# Designing a nanobody against the toxin RelE

The target is the addiction module toxin RelE from the Parcubacteria group: MQEWQVEFTGEAENGLAKFGRPIRRRIIDRLDWLAKNFNDATPLPLGGDWKGFFKLRIGNWRALYKIEFQRRIITVHYIDIRDKIYRRRK

The starting nanobody, numbered sequentially rather than by an antibody scheme: QVQLQESGGGLVQAGGSLRLSCAASGTIDSFDAMGWYRQAPGKEREFVATILKGISTKYADSVKGRFTISRDNAKNTVYLQMNSLKPEDTAVYYCAVSFGPKMRRESEVDYWGQGTQVTVSS

Here is the predicted structure of the unmutated complex.
């Protein structure tokens, strides 16, 4: 069975690089968990202006991602704190 | 105090395969990014591949589809499986690591290995 892979958009990668190491590692570890357990996970869809995105909760942070099932790719688009992430322009 | 030990280089025919390994020691911290650069004679060192914690990989266009990067986080070791080798792949291959998530530019690398020679004969 092919494993799920995580990709980052440029914006998500730049966001990840700005976090301090403890927070960045928590986010990376949670994304690793998501990829390894994705077949058993229940993705949390967003609606409204964020239709087509899913969220992963990491404490007070959120990662917004899209799923490409045929390629088994989870593409992380945005990573930010809960209070800021939904104010971003798509 | 961080030490990177590359292995697996050598001489191989075009079309052949090699597997490089790089073990990191001298720190209890794990690296976010581990990867490989290479330097051919008379050329600048260039990015080959990087892996972020085993969940995300990136490759230089010249090696996509032929090279595969992987990582054993428990052993703090990164690997480069090189298939369908070409004479232009001849270079010294350097292990590179970073505590940050990006490693597509030399300025983003925190520690370098000593290099291992890969020579691909026609």
């Amino acid at each position: 069975m092919q494993e799920w892979q995580v990709e980052f958009t440029g914006e998500a990668e730049n966001g990840l690089a700005k976090f301090g190491r403890p927070i960045r590692r928590r986010i990376i570890d949670r994304l690793d968990w998501l990829a390894k357990n994705f077949n058993d996970a229940t993705p949390l869809p967003l609606g409204g202006d964020w239709k087509g995105f899913f969220k992963l909760r990491i404490g007070n942070w959120r990662a917004l991602y899209k799923i490409e099932f045929q390629r088994r790719i989870i593409t992380v688009h945005y990573i930010d704190i809960r209070d800021k992430i939904y104010r971003r322009r798509k | 105090q961080v030490q990177l030990q590359e292995s697996g280089g050598g001489l191989v025919q075009a079309g052949g395969s090699l597997r490089l390994s790089c073990a990191a020691s001298g720190t209890i911290d794990s690296f976010d990014a581990m990867g490989w650069y290479r330097q051919a004679p008379g050329k600048e060192r260039e990015f080959v591949a990087t892996i972020l914690k085993g969940i995300s990989t990136k490759y230089a266009d010249s090696v996509k589809g032929r090279f595969t990067i992987s990582r054993d986080n428990a052993k703090n070791t990164v690997y480069l499986q090189m298939n369908s080798l070409k004479p232009e792949d001849t270079a010294v291959y350097y292990c590179a690591v970073s505590f940050g998530p990006k490693m597509r530019r030399e300025s983003e690398v925190d520690y370098w290995g000593q290099g291992t020679q890969v020579t691909v004969s026609s």

Nothing here is measured in a lab; every structure and every call on an edit's effect is a computed prediction.

## CDR2 against the target's strand and helix

The first mutant changes I to Y at position 55 and F to N at position 99, and is predicted to bind more strongly than the starting design. In CDR2, Y55 keeps the backbone pairing with target V6, trades side-chain packing on V6 and I28 for target E3, A35 and K36, and adds a backbone hydrogen bond to target D32. In CDR3, N99 gives up packing on target R21 but keeps the backbone bond to R24. Binder K53 also leaves the like-charged target R25 to pair with target D29. Either edit could be responsible, and both enter the incumbent.

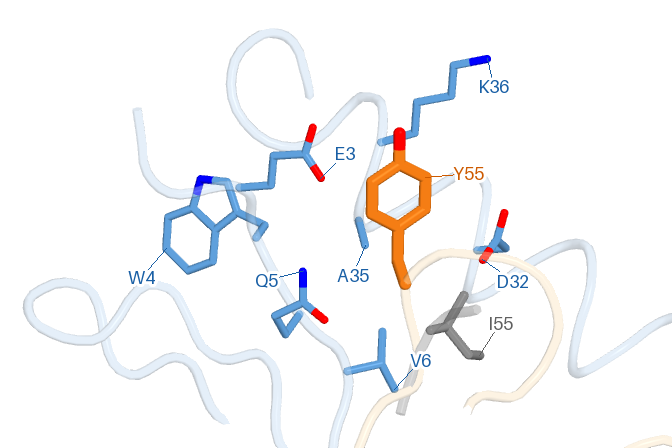
I to Y at 55 near target E3, V6, D32, A35 and K36, with the old side chain gray, the new one orange and target residues blue. The close-ups each come from a single predicted structure, whose polar contacts are dashed; the text follows the consensus of the predictions, so the two can differ.

With S to R at position 30 and Y to F at position 55, the binder is predicted to underperform the incumbent. S30 only grazes target R21 and R25, and R30 finds no lasting partner. F55 shifts toward target V6, I28 and L31, losing the tyrosine's backbone bonds. The hydroxyl may favor the more polar site, though an arginine near target arginines could also hurt.

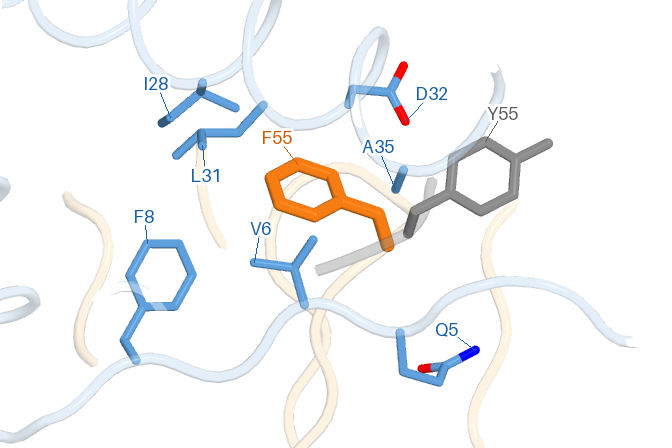
Y to F at 55 beside target V6, I28, L31 and D32.

For K to H at position 53 and K to L at position 102, the predicted change in binding is a large decrease. The incumbent's K53 forms a salt bridge with target D29, while K102 packs on target E13 and hydrogen-bonds to N14. Leucine cannot make that side-chain bond, but the mutant has no reliable pose to show which edit matters.

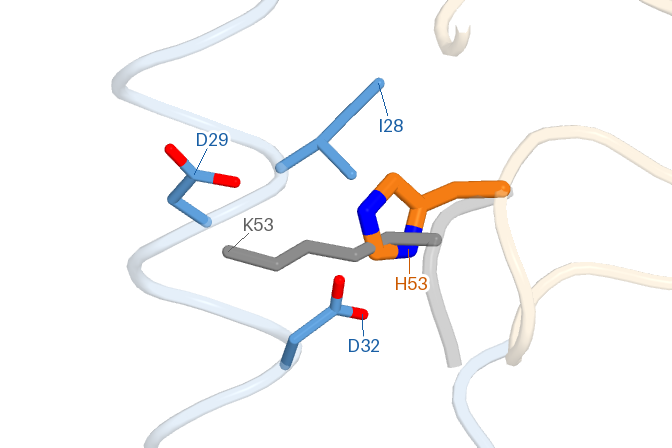
K to H at 53 near target I28, D29 and D32.

Consider K to G at position 53 with Y to I at position 55, which is expected to worsen binding. G53 loses the salt bridge, and I55 packs on target V6, D32 and A35 without reaching E3 or K36. Binder K58 gains a salt bridge to target E13, but binder T57 loses its backbone pairing with V6. A second replacement of Y55 faring worse hints that tyrosine is useful.

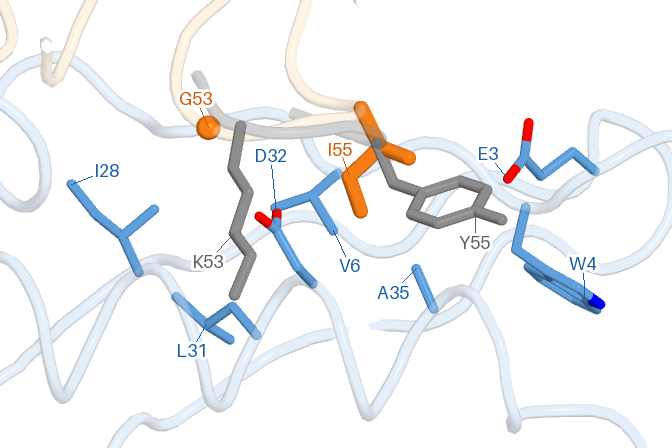
Y to I at 55 and K to G at 53, with target V6, I28, D32 and A35.

The mutant with L to F at position 52 and G to S at position 54 is predicted to bind far less strongly than the incumbent. L52 normally rests on the hydrophobic target residues F8 and I28, and G54 makes a backbone bond to target D32. A phenyl ring may crowd the leucine's site, although no dependable complex emerges to check this.

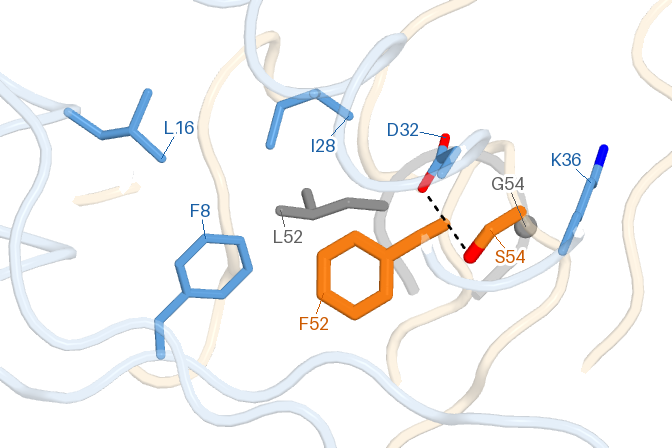
L to F at 52 and G to S at 54, near target F8, I28 and D32.

## The loops along the target helix

With D to H at position 29 and F to Y at position 31, the binder falls far short of the incumbent in the prediction. Both original CDR1 residues have backbone hydrogen bonds to target R25. The mutant's placement is uncertain, but removing an acid near several arginines is a plausible cost.

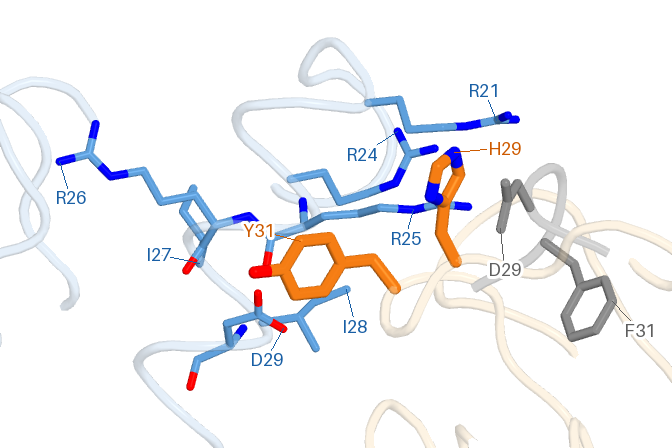
F to Y at 31 and D to H at 29, laid onto the earlier pose near target R21, R24 and R25.

For F to Y at position 31 and Y to G at position 55, the computed effect is a steep drop in binding. Glycine removes the ring that spans target E3, D32, A35 and K36, and no clear pose remains. Y31 is shared with the previous mutant, so it is suspect too.

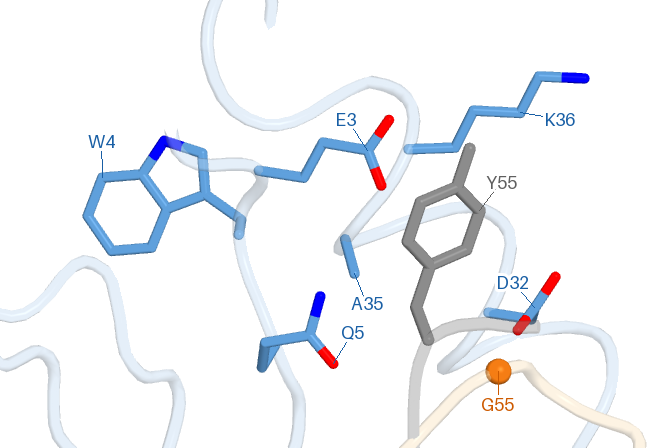
Y to G at 55, laid onto the earlier pose beside target E3, D32, A35 and K36.

Take G to R at position 54 and N to D at position 99, which are predicted to weaken binding greatly. The original residues make backbone bonds to target D32 and R24, respectively. The new charges look complementary on paper, yet the binder finds no convincing placement, and the contacts do not explain why.

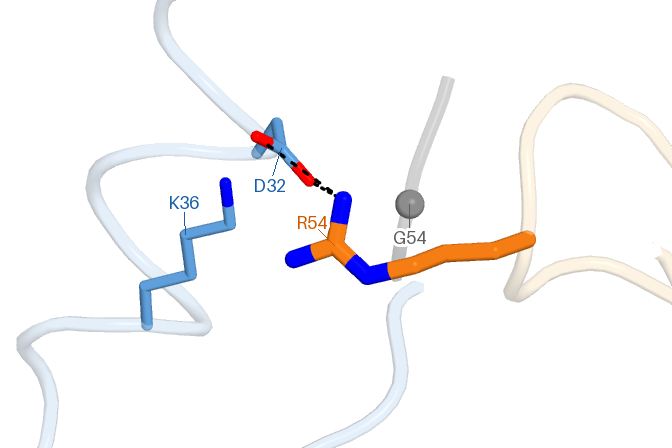
G to R at 54 near target D32 and K36.

## Around target F8 and I28

The mutant with K to I at position 53 and S to Y at position 56 is modelled as binding much less strongly than the incumbent. Isoleucine puts a branched hydrocarbon by target D29 and D32. S56 only brushes target V6, F8 and D32, but that need not mean there is room for a ring. The pose is too uncertain to test either idea.

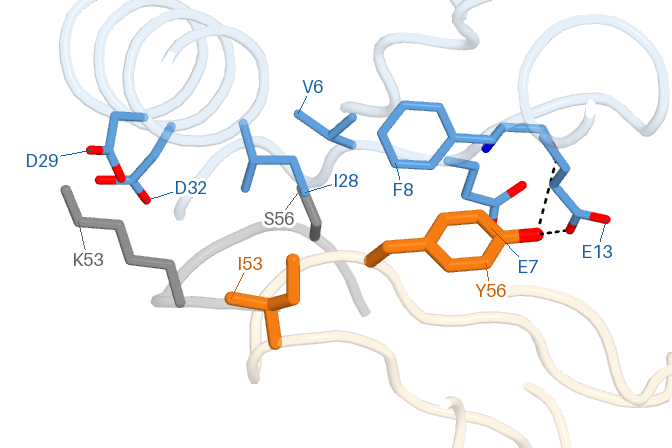
S to Y at 56 and K to I at 53, near target V6, F8, D29 and D32.

With S to V at position 30 and L to G at position 52, the binder is expected to trail the incumbent badly, with no settled pose. S30 makes little contact, so the likelier cause is losing the leucine that covers target F8 and I28.

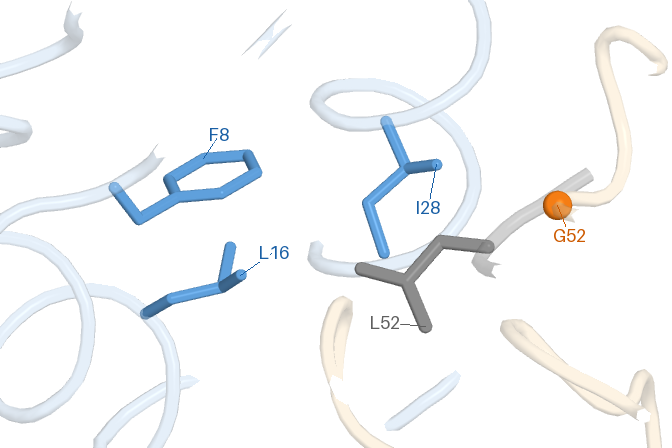
L to G at 52 opposite target F8, L16 and I28.

For L to H at position 52 and R to Q at position 104, the prediction is a large loss of binding, again without a trustworthy complex. Histidine brings polarity to the F8 and I28 patch, and glutamine removes CDR3's salt bridge to target E13. Larger, smaller and more polar replacements for L52 all fare poorly, though always alongside another edit.

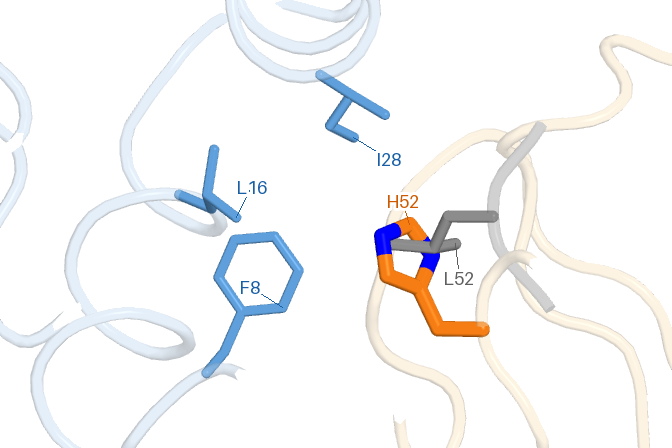
L to H at 52 opposite target F8, L16 and I28.

## The target's arginine patch and its neighbors

Consider N to S at position 99 with P to L at position 101, which is predicted to worsen binding sharply. N99 has its backbone bond to target R24, and P101 nestles against target L16, A17 and R24. The mutant's position is unresolved; proline's rigidity may help hold CDR3 in shape.

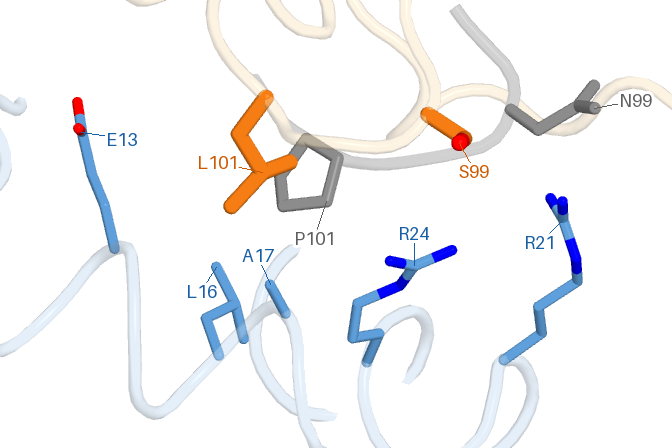
P to L at 101 and N to S at 99, near target L16, A17, R21 and R24.

The mutant with D to E at position 32 and S to E at position 56 is predicted to bind far more weakly than the incumbent. Binder D32 forms salt bridges with target R24 and R25. Glutamate keeps the charge but may overshoot, while E56 brings charge near hydrophobic target V6 and F8. No reliable pose separates these possibilities.

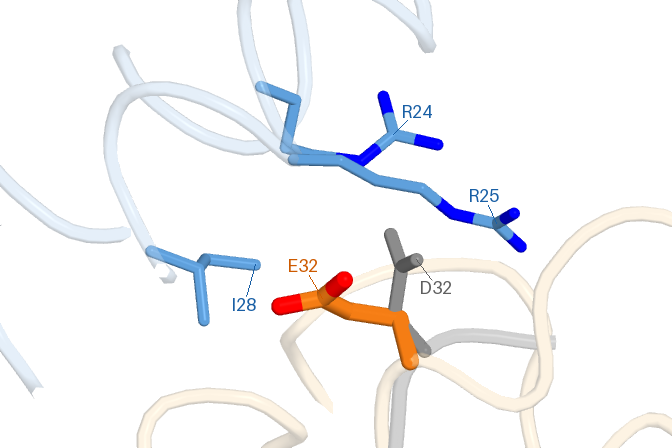
D to E at 32, laid onto the earlier pose near target R24, R25 and I28.

With D to Y at position 29 and P to Y at position 101, the modelled binder does far worse than the incumbent and cannot be placed with confidence. As in earlier mutants, the acid near target R25 or the compact proline against L16 and A17 may be missed.

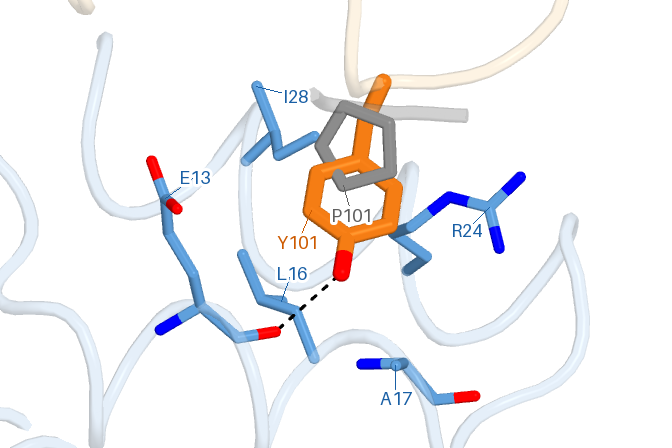
P to Y at 101 beside target L16, A17 and R24.

For D to I at position 29 and N to F at position 99, the computed result is a large decrease in binding. The binder docks differently: I29 has no stable contact, and F99 leaves target R24 to pack on F8 and I28. New hydrophobic contacts evidently need not make up for the original arrangement.

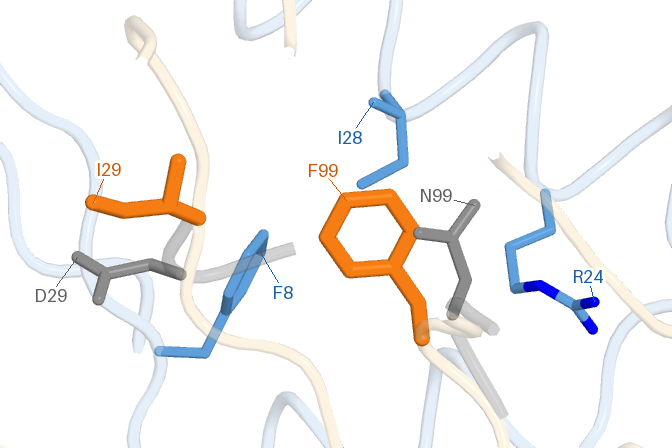
N to F at 99 and D to I at 29 near target F8, R24 and I28, with the old binder laid onto the new pose.

## CDR2 beside target Q5 and D32

Take K to G at position 53 and T to R at position 57, which are predicted to improve binding greatly. G53 gives up the salt bridge to target D29. R57 keeps threonine's hydrogen bond to target Q5 but not its backbone pairing with V6. Binder S56 now bonds to the V6 backbone, and binder K58 pairs with target E13.

Those two gains also appear when G53 accompanies I55, so they alone do not explain the result. Arginine may suit the strand, whose neighbors include acidic target E3 and E7, or G53 may need Y55. Both edits join the incumbent.

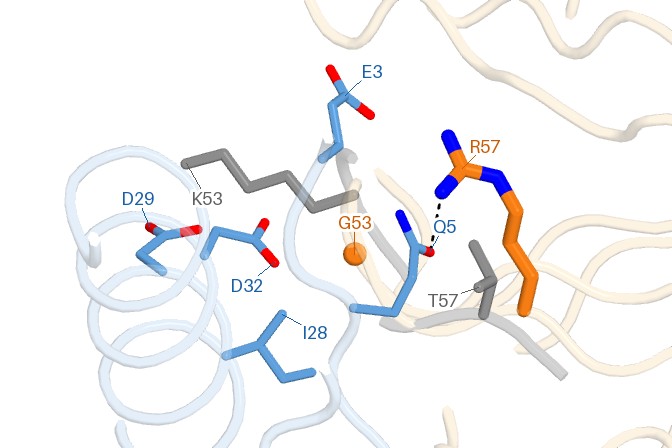
T to R at 57 and K to G at 53, near target Q5, D29 and D32.

The mutant with G to S at position 54 and R to F at position 104 is predicted to bind more strongly than this incumbent. S54 retains the backbone bond to target D32. R104 no longer has a steady partner, whereas F104 packs on target E13. Binder R57 gains packing on Q5 and backbone pairing with V6, although binder D32 loses target R24. Serine is thus tolerated at 54 here, casting more suspicion on F52 in the earlier pairing. Both edits are kept.

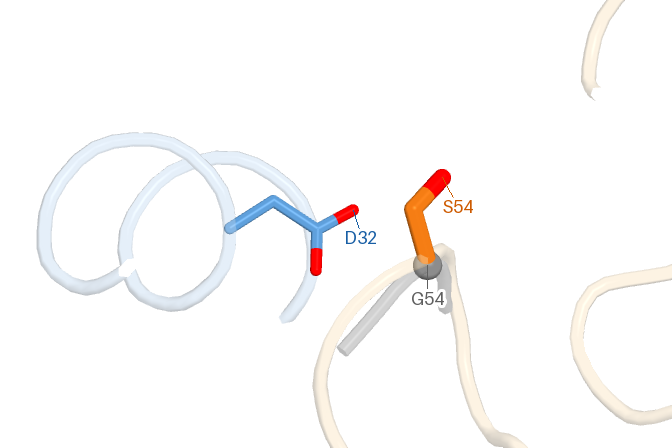
G to S at 54 beside target D32.

## What this target wants

The best design carries G53, S54, Y55, R57, N99 and F104, and is predicted to bind far better than the start, with a confidently modelled interface: QVQLQESGGGLVQAGGSLRLSCAASGTIDSFDAMGWYRQAPGKEREFVATILGSYSRKYADSVKGRFTISRDNAKNTVYLQMNSLKPEDTAVYYCAVSNGPKMFRESEVDYWGQGTQVTVSS

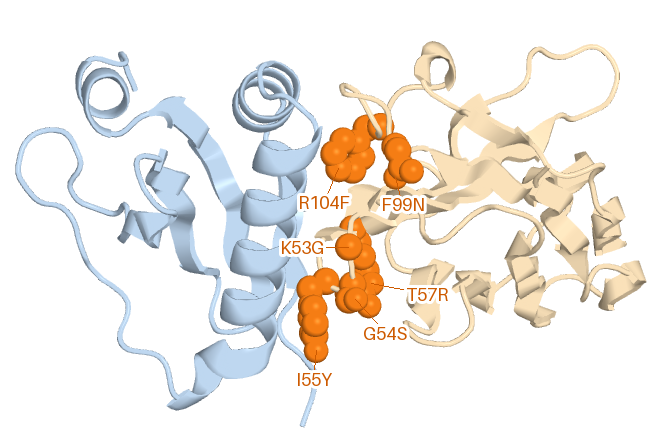
The final complex, with the target pale blue, the binder pale orange and side chains that differ from the start as orange spheres.

The predictions favor a CDR2 that pairs its backbone with target V6 through positions 55 and 57. They favor tyrosine at 55 to span target E3, D32, A35 and K36, and leucine at 52 to cover F8 and I28. Small residues suit 53, 54 and 56, with arginine at 57 against target Q5 and lysine at 58 pairing with E13.

On the basic patch, they favor aspartate at binder 32 for target R21 and R25, and asparagine at 99 for R21 and R24. Proline at 101 rests on target A17, and phenylalanine at 104 on E13.

They disfavor replacing binder D29, L52, Y55 or P101, and putting large side chains at 54 or 56. Every mutant pairs two edits, so these preferences for individual positions remain inferences.